Binder substitutions against a gammaproteobacterial endonuclease

The target was an endonuclease from Gammaproteobacteria, possibly a single domain of the full protein. The binder was a 93-residue miniprotein.

Target sequence: MNWSVYIIIASDHSLYTGITTDICRRWKQHSDGKGGARYFRGRKPTWLAYFEPGHDRSTASRREAEIKKWPKQKKQALLQSDSNQVSQLNGLLPTAT

Starting binder: ELVTYKVEYDPEKKILILQSVSDPSKKKEFDFSGSKPTPGFPALTASSGDVEALFSKRGNRIVVQFKLKKTYAMVSFDSKENSGLIKLPADEL

Folding the sequences together gives this model.
């Protein structure tokens, strides 16, 4: 159970949904542009807005696909829900330098 | 090497202070009182020089995210206490 679902607010205020086993590595990949998603070629990741740990690969993939189908307003509501555990990330996430 | 910083929030002034415990001259203040919410996300942003902070509150839980010189960092704390501690590299401020 080491997969997590996350949402990043991009520089154009859009919402990017992804999954990862290592949010620190994934954040760095998106921030550096080295191994990150193509979504961030014309946009920068600005804030990590959502974190939902406790998945396996299968459940994370299903949750990601479900969220991606939602209209933006529903994704925004998810950020305010009790399922958002971004507060559990007390500490450092590496950034590009 | 990581050193301890104190994070304190004044909810009346809407000012957040990030300050090194071992070197109090290393301090940044973030004023959210004039901040506008991020579109579609009820959170506030502020800058202090080259560094930025995002403040959000959900119930009694405050979450602050920092984009520092070399580090992206998060701290969370209860709104009854309005303070927390975080370990960051010594040269971030």
């Amino acid at each position: 159970m080491n997969w997590s679902v996350y949402i990043i607010i991009a520089s154009d205020h859009s919402l990017y949904t992804g999954i990862t086993t290592d949010i620190c590595r994934r954040w760095k990949q998106h921030s550096d542009g080295k191994g990150g998603a193509r979504y961030f070629r014309g946009r920068k990741p600005t804030w990590l807005a959502y974190f939902e740990p406790g998945h396996d690969r299968s459940t994370a993939s299903r949750r990601e696909a479900e969220i991606k189908k939602w209209p933006k307003q529903k994704k925004q509501a998810l950020l305010q829900s009790d399922s958002n555990q971004v507060s559990q990330l007390n500490g450092l996430l590496p950034t590009a330098t | 090497e990581l050193v301890t910083y104190k994070v304190e929030y004044d909810p009346e002034k809407k000012i957040l202070i990030l300050q090194s415990v071992s070197d109090p001259s290393k301090k940044k203040e973030f004023d959210f009182s004039g901040s506008k919410p991020t579109p579609g996300f009820p959170a506030l942003t502020a800058s202090s020089g080259d560094v930025e902070a995002l403040f959000s509150k959900r119930g009694n839980r405050i979450v602050v995210q920092f984009k520092l010189k070399k580090t992206y960092a998060m701290v969370s704390f209860d709104s009854k206490e309005n303070s927390g501690l975080i370990k960051l590299p010594a040269d971030e401020l």

The site comprised a target strand running from Thr46 to Ala49, nearby Ile9 and Trp27, a helix-and-loop segment from Gln76 to Asn90, and a C-terminal stretch from Gly91 to Ala96. The starting binder covered it with a β-sheet and adjoining loops. All structures and binding outcomes here came from prediction, and none was measured. Each mutant was made from, and compared with, the best design up to that point, called the parent.

1. K67Y replaced a binder lysine that lay against target Thr46 and hydrogen-bonded to its backbone. The interface was predicted to be less stable, and the starting design remained the parent. No reliable binding mode emerged. A rigid aromatic ring may have fitted poorly where a flexible chain had reached the target strand.

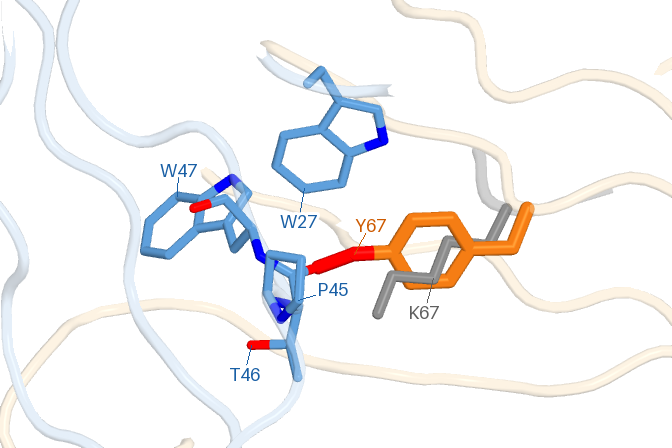
Binder K67Y near target Trp27, Pro45, Thr46 and Trp47, with the old side chain gray, the new one orange and target residues blue. In every panel, a dashed line is a polar contact in that particular model; the text goes by what most predictions agree on, which may be fewer bonds.

2. P42V/Q65G changed a loop proline resting on target Gln80 and a strand glutamine that touched target Trp47 and hydrogen-bonded to the Leu48 backbone. The pair likely disfavored complex formation and was dropped. The mutant could not be placed with confidence. Glycine offers no side chain and tends to loosen strands, making Q65G the more natural suspect, although it was not tested alone.

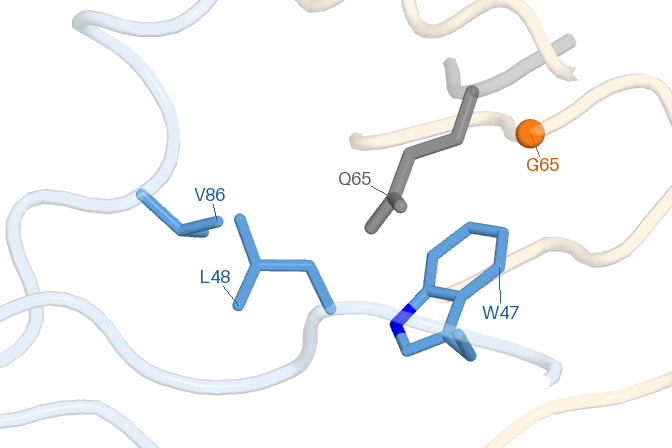
Binder Q65G beside target Trp47, Leu48 and Val86.

3. P42W/Y72Q altered the same proline and a tyrosine that touched target Trp27, Trp47, Leu93 and Thr95 and hydrogen-bonded to the Leu48 and Leu93 backbones. Predicted recognition about equaled the parent's, and the parent stayed. The binder shifted, with Gln72 making only a backbone hydrogen bond to target Trp27, while Trp42 spread over target Ile9, Gln76, Leu79 and Gln80. The larger loop residue may have offset the lost tyrosine contacts.

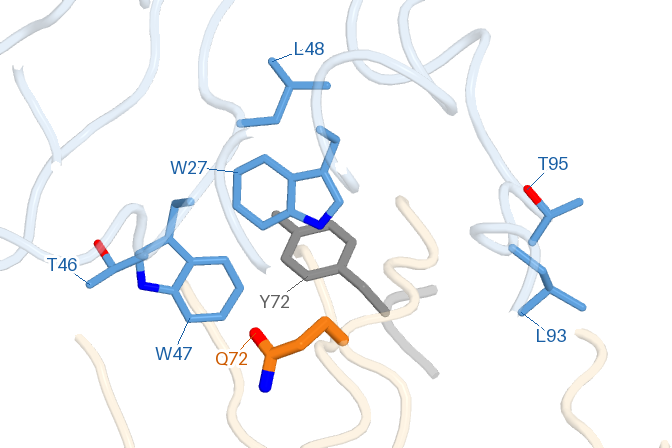
Binder Y72Q among target Trp27, Thr46, Trp47, Leu48, Leu93 and Thr95.

4. M74I/P89F replaced a methionine lying on target Leu48, Val86 and Leu89, its backbone paired with Gly91, and a proline with no persistent target contact. The computed effect was a more stable complex, and this mutant became the parent. Ile74 kept only target Leu89 and the backbone pairing, Phe89 made no lasting contact, and binder Lys67 left target Thr46. Contacts therefore did not explain the gain. Both new residues suit β-strands, so a firmer binder sheet was one possibility.

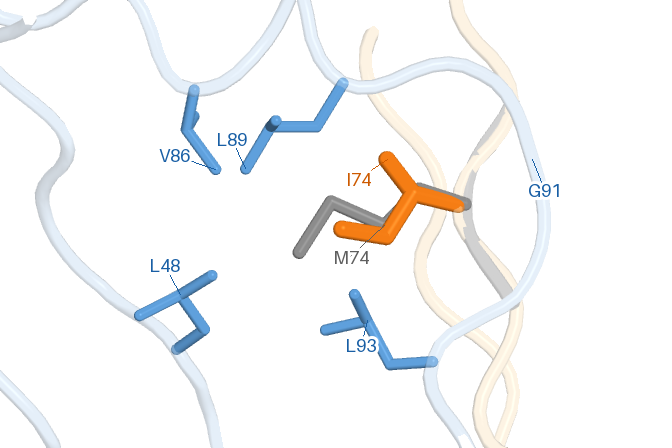
Binder M74I near target Leu48, Val86, Leu89, Gly91 and Leu93.

5. T45V/A53L changed a binder threonine packed against target Trp47 and an alanine that just grazed it. The mutant was likely on par with the parent as a binder and was not kept. Val45 and Leu53 met the indole much as their predecessors had, so the added hydrophobicity apparently bought little.

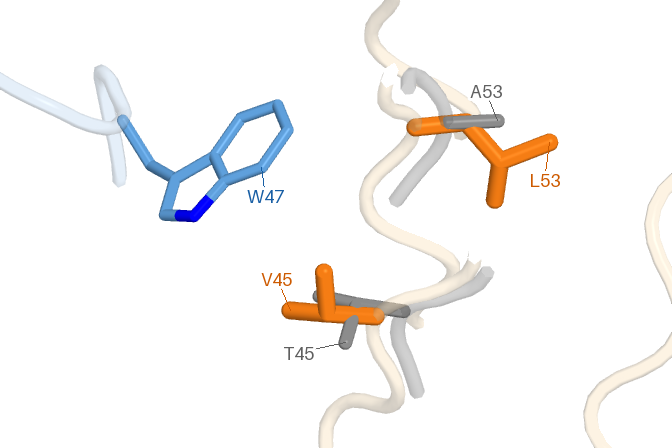
Binder T45V/A53L beside target Trp47.

6. L54R/I74L replaced the leucine on target Trp47 and the isoleucine on target Leu89. The modelled interface was less stable, so the parent stood. Arg54 still lay on the tryptophan and Leu74 added target Leu93, but binder Arg58 and Lys67 lost their packing on target Gln80 and Trp47, respectively. A charge in the nonpolar patch or the loss of β-branching could have been responsible.

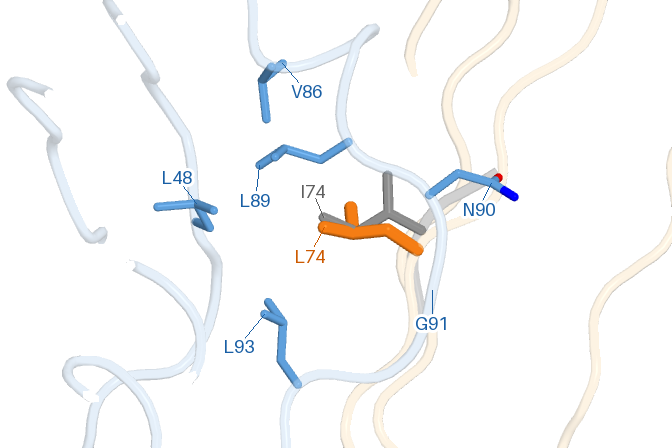
Binder I74L near target Leu48, Val86, Leu89, Asn90, Gly91 and Leu93.

7. A73H/I86H put histidines in place of an alanine that brushed target Gly91 and Leu92 and an isoleucine that sat on Gly91. This likely disfavored complex formation, and the mutant was discarded. His73 only skimmed target Leu93, His86 made no stable contact, and binder Leu2 came off target Leu92. Polar rings perhaps sat poorly along this largely nonpolar stretch.

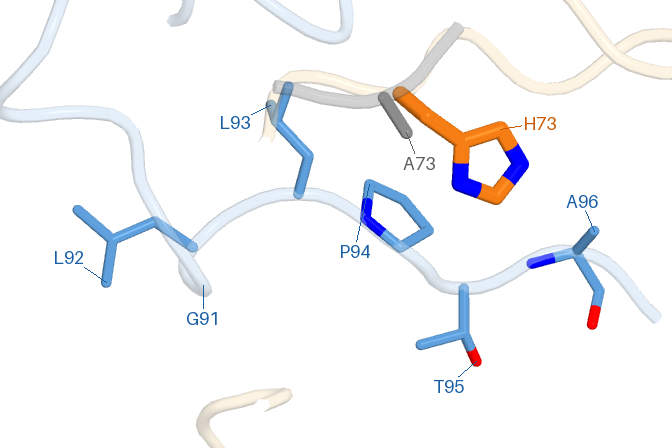
Binder A73H alongside target Gly91 through Ala96.

8. Y72Q, now on its own, removed the ring lying against target Trp27, Trp47 and Leu93. Predicted recognition was poorer than the parent's, and the tyrosine stayed. The binder shifted again, Gln72 bonding only to target Trp27 through the backbone. The hydrogen bonds to target Leu48 and Leu93 disappeared, and binder Ile74 moved from target Leu89 to Trp27. In this background the tyrosine seemed to hold the strand in place.

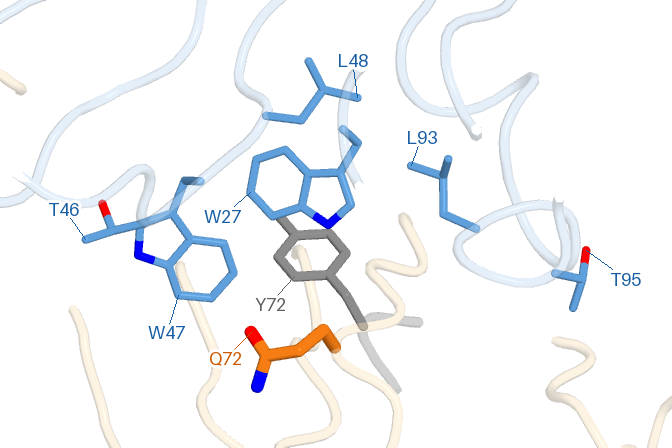
Binder Y72Q with target Trp27, Thr46, Trp47, Leu48, Leu93 and Thr95.

9. L54P/K87Q changed the leucine on target Trp47 and a lysine at the fringe of target Leu92. The complex was predicted to be strongly destabilized, and neither substitution was retained. No dependable placement was found. Proline lacks the backbone NH needed for strand pairing, so damage to the binder's sheet seemed the likelier cause, though the two changes were not separated.

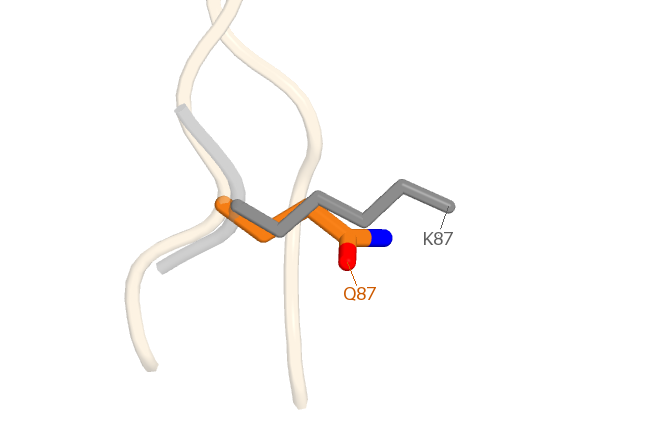
Binder K87Q, with the mutant overlaid on the earlier design's pose and no target residue close enough to draw.

10. Y72D substituted aspartate for the tyrosine lying between target Trp27, Trp47 and Leu93. This was likely a far poorer binder, and the parent was unchanged. There was no convincing docked structure. A short carboxylate would cover little of either tryptophan and be costly to bury between them.

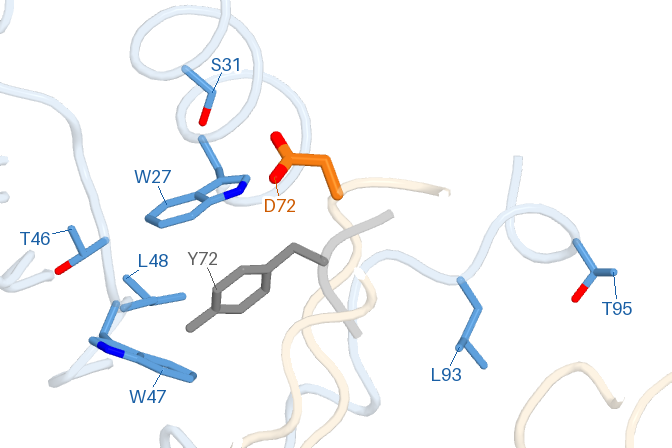
Binder Y72D near target Trp27, Ser31, Thr46, Trp47, Leu48, Leu93 and Thr95.

11. T71S removed a methyl group from a threonine packed on target Leu92. The interface was predicted to be more stable, and the mutant became the parent. Ser71 only brushed target Leu92 and Thr95, but binder Leu88 now reached Leu92 and Lys67 regained its packing and hydrogen bond with target Thr46. The smaller side chain may have let its neighbors settle closer.

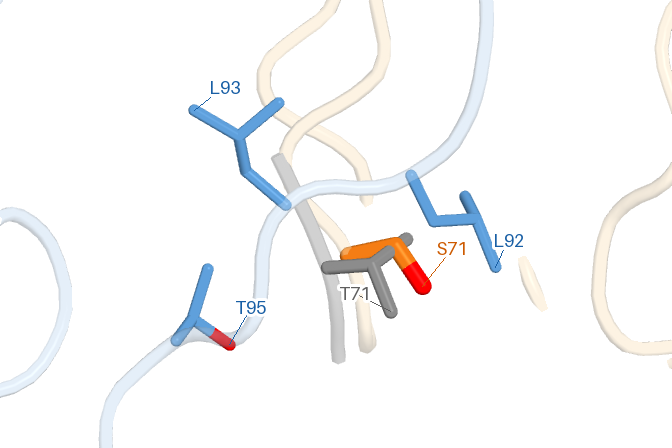
Binder T71S beside target Leu92, Leu93 and Thr95.

12. K67Y/S71G replaced that serine and the lysine, which now touched both Thr46 and Trp47 of the target. The pair likely disfavored complex formation and was set aside. Gly71 made a backbone hydrogen bond to target Thr95, but Tyr67 merely grazed target Pro45 and Thr46. Since K67Y had already fared worse alone, it could account for the result without any help from the glycine.

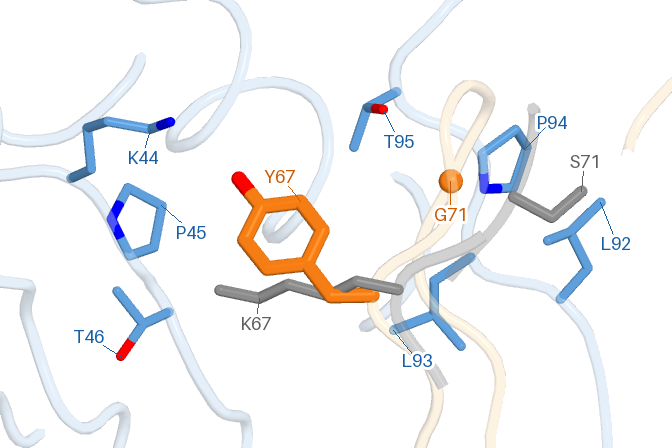
Binder K67Y/S71G near target Lys44 to Thr46 and Leu92 to Thr95.

13. A53D changed the alanine at the margin of target Trp47. Predicted recognition was far poorer, so the alanine remained. The mutant found no well-defined position on the target. Leucine had been tolerated here alongside T45V, which suggested that the trouble was less size than charge, or aspartate's poor fit in a strand.

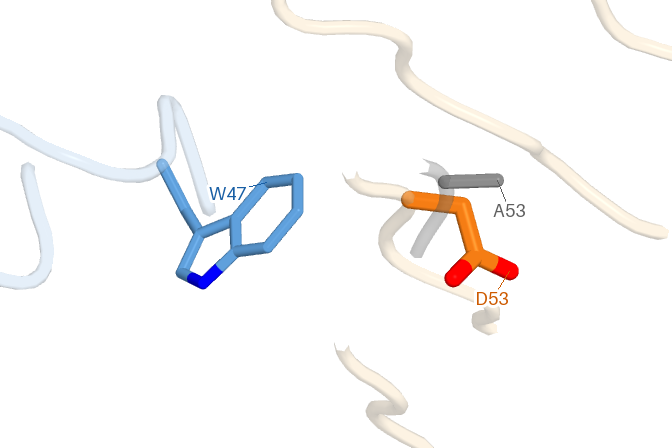
Binder A53D next to target Trp47.

14. P42G/K70M altered the proline on target Gln80 and a loop lysine whose backbone hydrogen-bonded to target Thr95. Computed stability was essentially unchanged, and the parent was kept. Gly42 retained only a slight contact with Gln80, while Met70 preserved the backbone bond. Neither original side chain appeared essential.

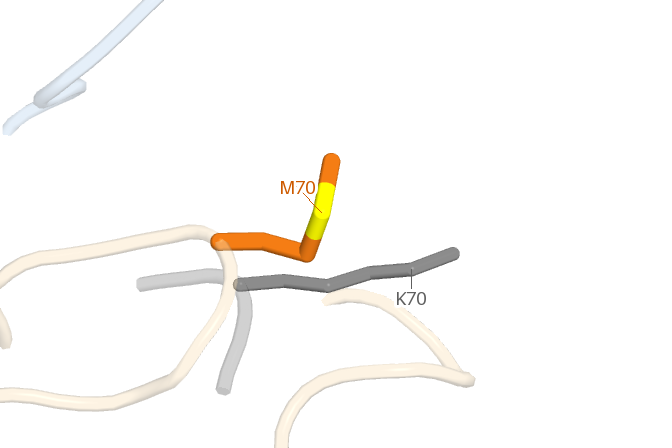
Binder K70M, with no target residue near enough to be shown.

15. T38L replaced a loop threonine that had no consistent contact with the target. The mutant was likely a better binder and became the parent. Leu38 lightly touched target Ile9 and Trp47. It may have extended the nonpolar cover over that patch, although such slight contact was only a partial explanation.

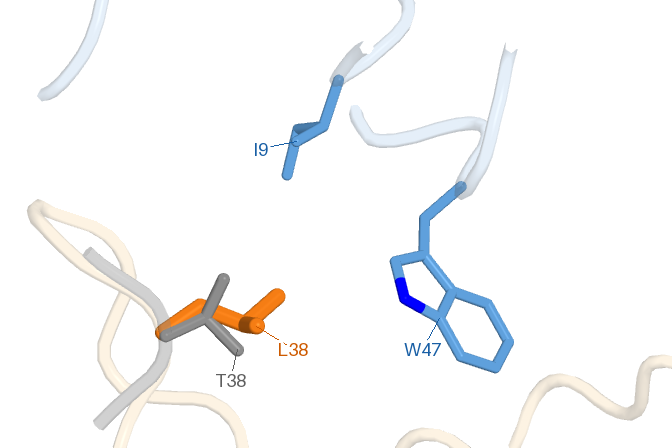
Binder T38L near target Ile9 and Trp47.

16. A53W/K67E changed the alanine bordering target Trp47 and the lysine packed on it. The modelled interface was much less stable, and the pair was rejected. Trp53 gained no real packing and Glu67 lost hold of the target. Binder Thr45 also left Trp47, and Tyr72 lost its hydrogen bond to target Leu48. Crowding, charge reversal or both may have unsettled this region.

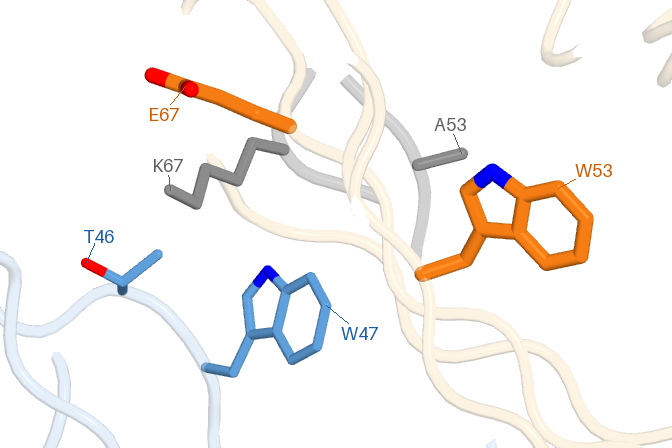
Binder A53W/K67E beside target Thr46 and Trp47.

17. K70E/L88A replaced the lysine bonded through its backbone to target Thr95 and a leucine by then only skimming target Leu92. Complex formation was likely unaffected, and the parent stayed. Glu70 just brushed target Pro94 and Thr95, Ala88 lost contact, and binder Phe89 slipped off Leu92, while binder Gly40 gained a backbone hydrogen bond to target Gln76. These peripheral contacts seemed replaceable.

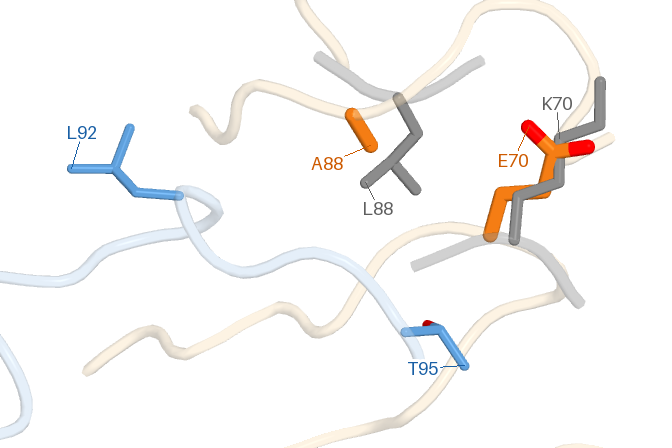
Binder K70E/L88A near target Leu92 and Thr95.

18. L54I/Y72Q changed the leucine on target Trp47 and the tyrosine touching target Trp27, Trp47, Leu48 and Leu93. Predicted recognition improved, and the mutant became the parent. Ile54 stayed on Trp47. This time Gln72 packed on both tryptophans, kept the backbone pairing with Leu93 and hydrogen-bonded to the target Thr46 backbone, while binder Ile74 reached Leu48. Glutamine had fared worse alone in an earlier parent, so its fit presumably depended on Ile54, on the intervening T71S and T38L, or on a combination.

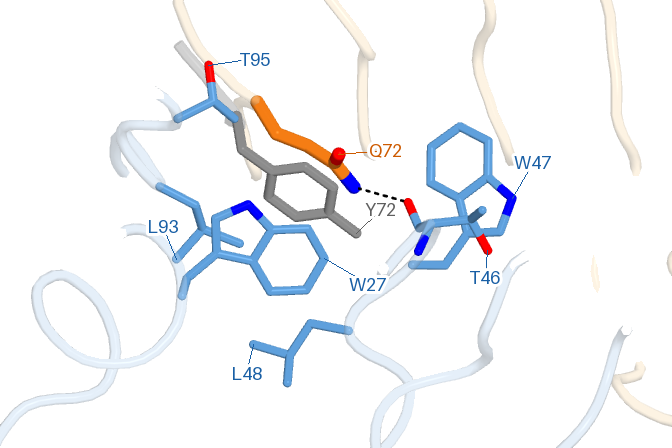
Binder Y72Q amid target Trp27, Thr46, Trp47, Leu48, Leu93 and Thr95.

19. F66K replaced a phenylalanine with only a glancing contact to target Trp47. The predicted effect was severe destabilization, and the parent was retained. Lys66 made no lasting contact, and binder Pro42 and Ile86 came away from target Gln80 and Gly91. With both its sequence neighbors facing the target, Phe66 probably pointed into the binder's core, where a charge would disturb the fold.

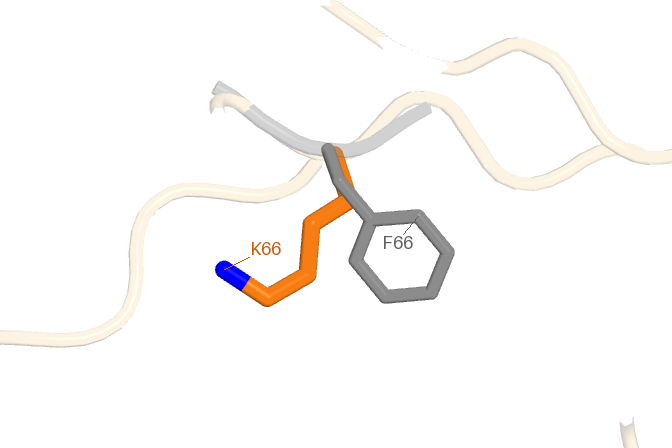
Binder F66K, with no target residue close enough to appear.

The best design was mutant 18, carrying T38L/L54I/T71S/Y72Q/M74I/P89F. It was predicted to bind far better than the starting design, with a confidently modelled interface.

Final binder: ELVTYKVEYDPEKKILILQSVSDPSKKKEFDFSGSKPLPGFPALTASSGDVEAIFSKRGNRIVVQFKLKKSQAIVSFDSKENSGLIKLFADEL

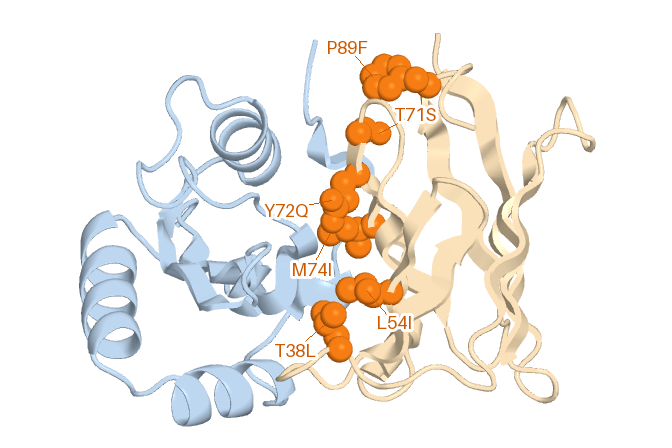
The final complex, with the target pale blue, the binder pale orange and side chains that differ from the start as orange spheres.

The predictions favored a binder that covered target Trp47 and paired with the target's C-terminal strand. Binder Glu52, Ile54, Gln65, Lys67 and Gln72 surrounded the tryptophan, with the glutamines also hydrogen-bonding to the target backbone at Leu48 and Thr46. Position 54 suited an aliphatic residue, and position 67 did best as lysine. Position 72 needed to reach both target tryptophans, which tyrosine did throughout and glutamine did only in the final background. The backbones of binder residues 72 and 74 paired with target Leu93 and Gly91, with Ile74 resting on target Leu48, Leu89 and Leu93, and serine preferred to threonine at 71.

On the flanks, binder Phe41 covered target Ile9, Ala49 and Leu79, while Arg58 and Ser76 hydrogen-bonded to the target backbone between Leu79 and Asn90, though none of these was varied. Leucine was favored at binder position 38, and positions 42, 70 and 88 appeared permissive. The predictions argued against aspartate at 53 or 72, tyrosine at 67 and lysine at 66. Less certainly, because they were tested only in pairs, they also argued against proline or arginine at 54, glycine at 65, histidines at 73 and 86, and tryptophan at 53 with glutamate at 67.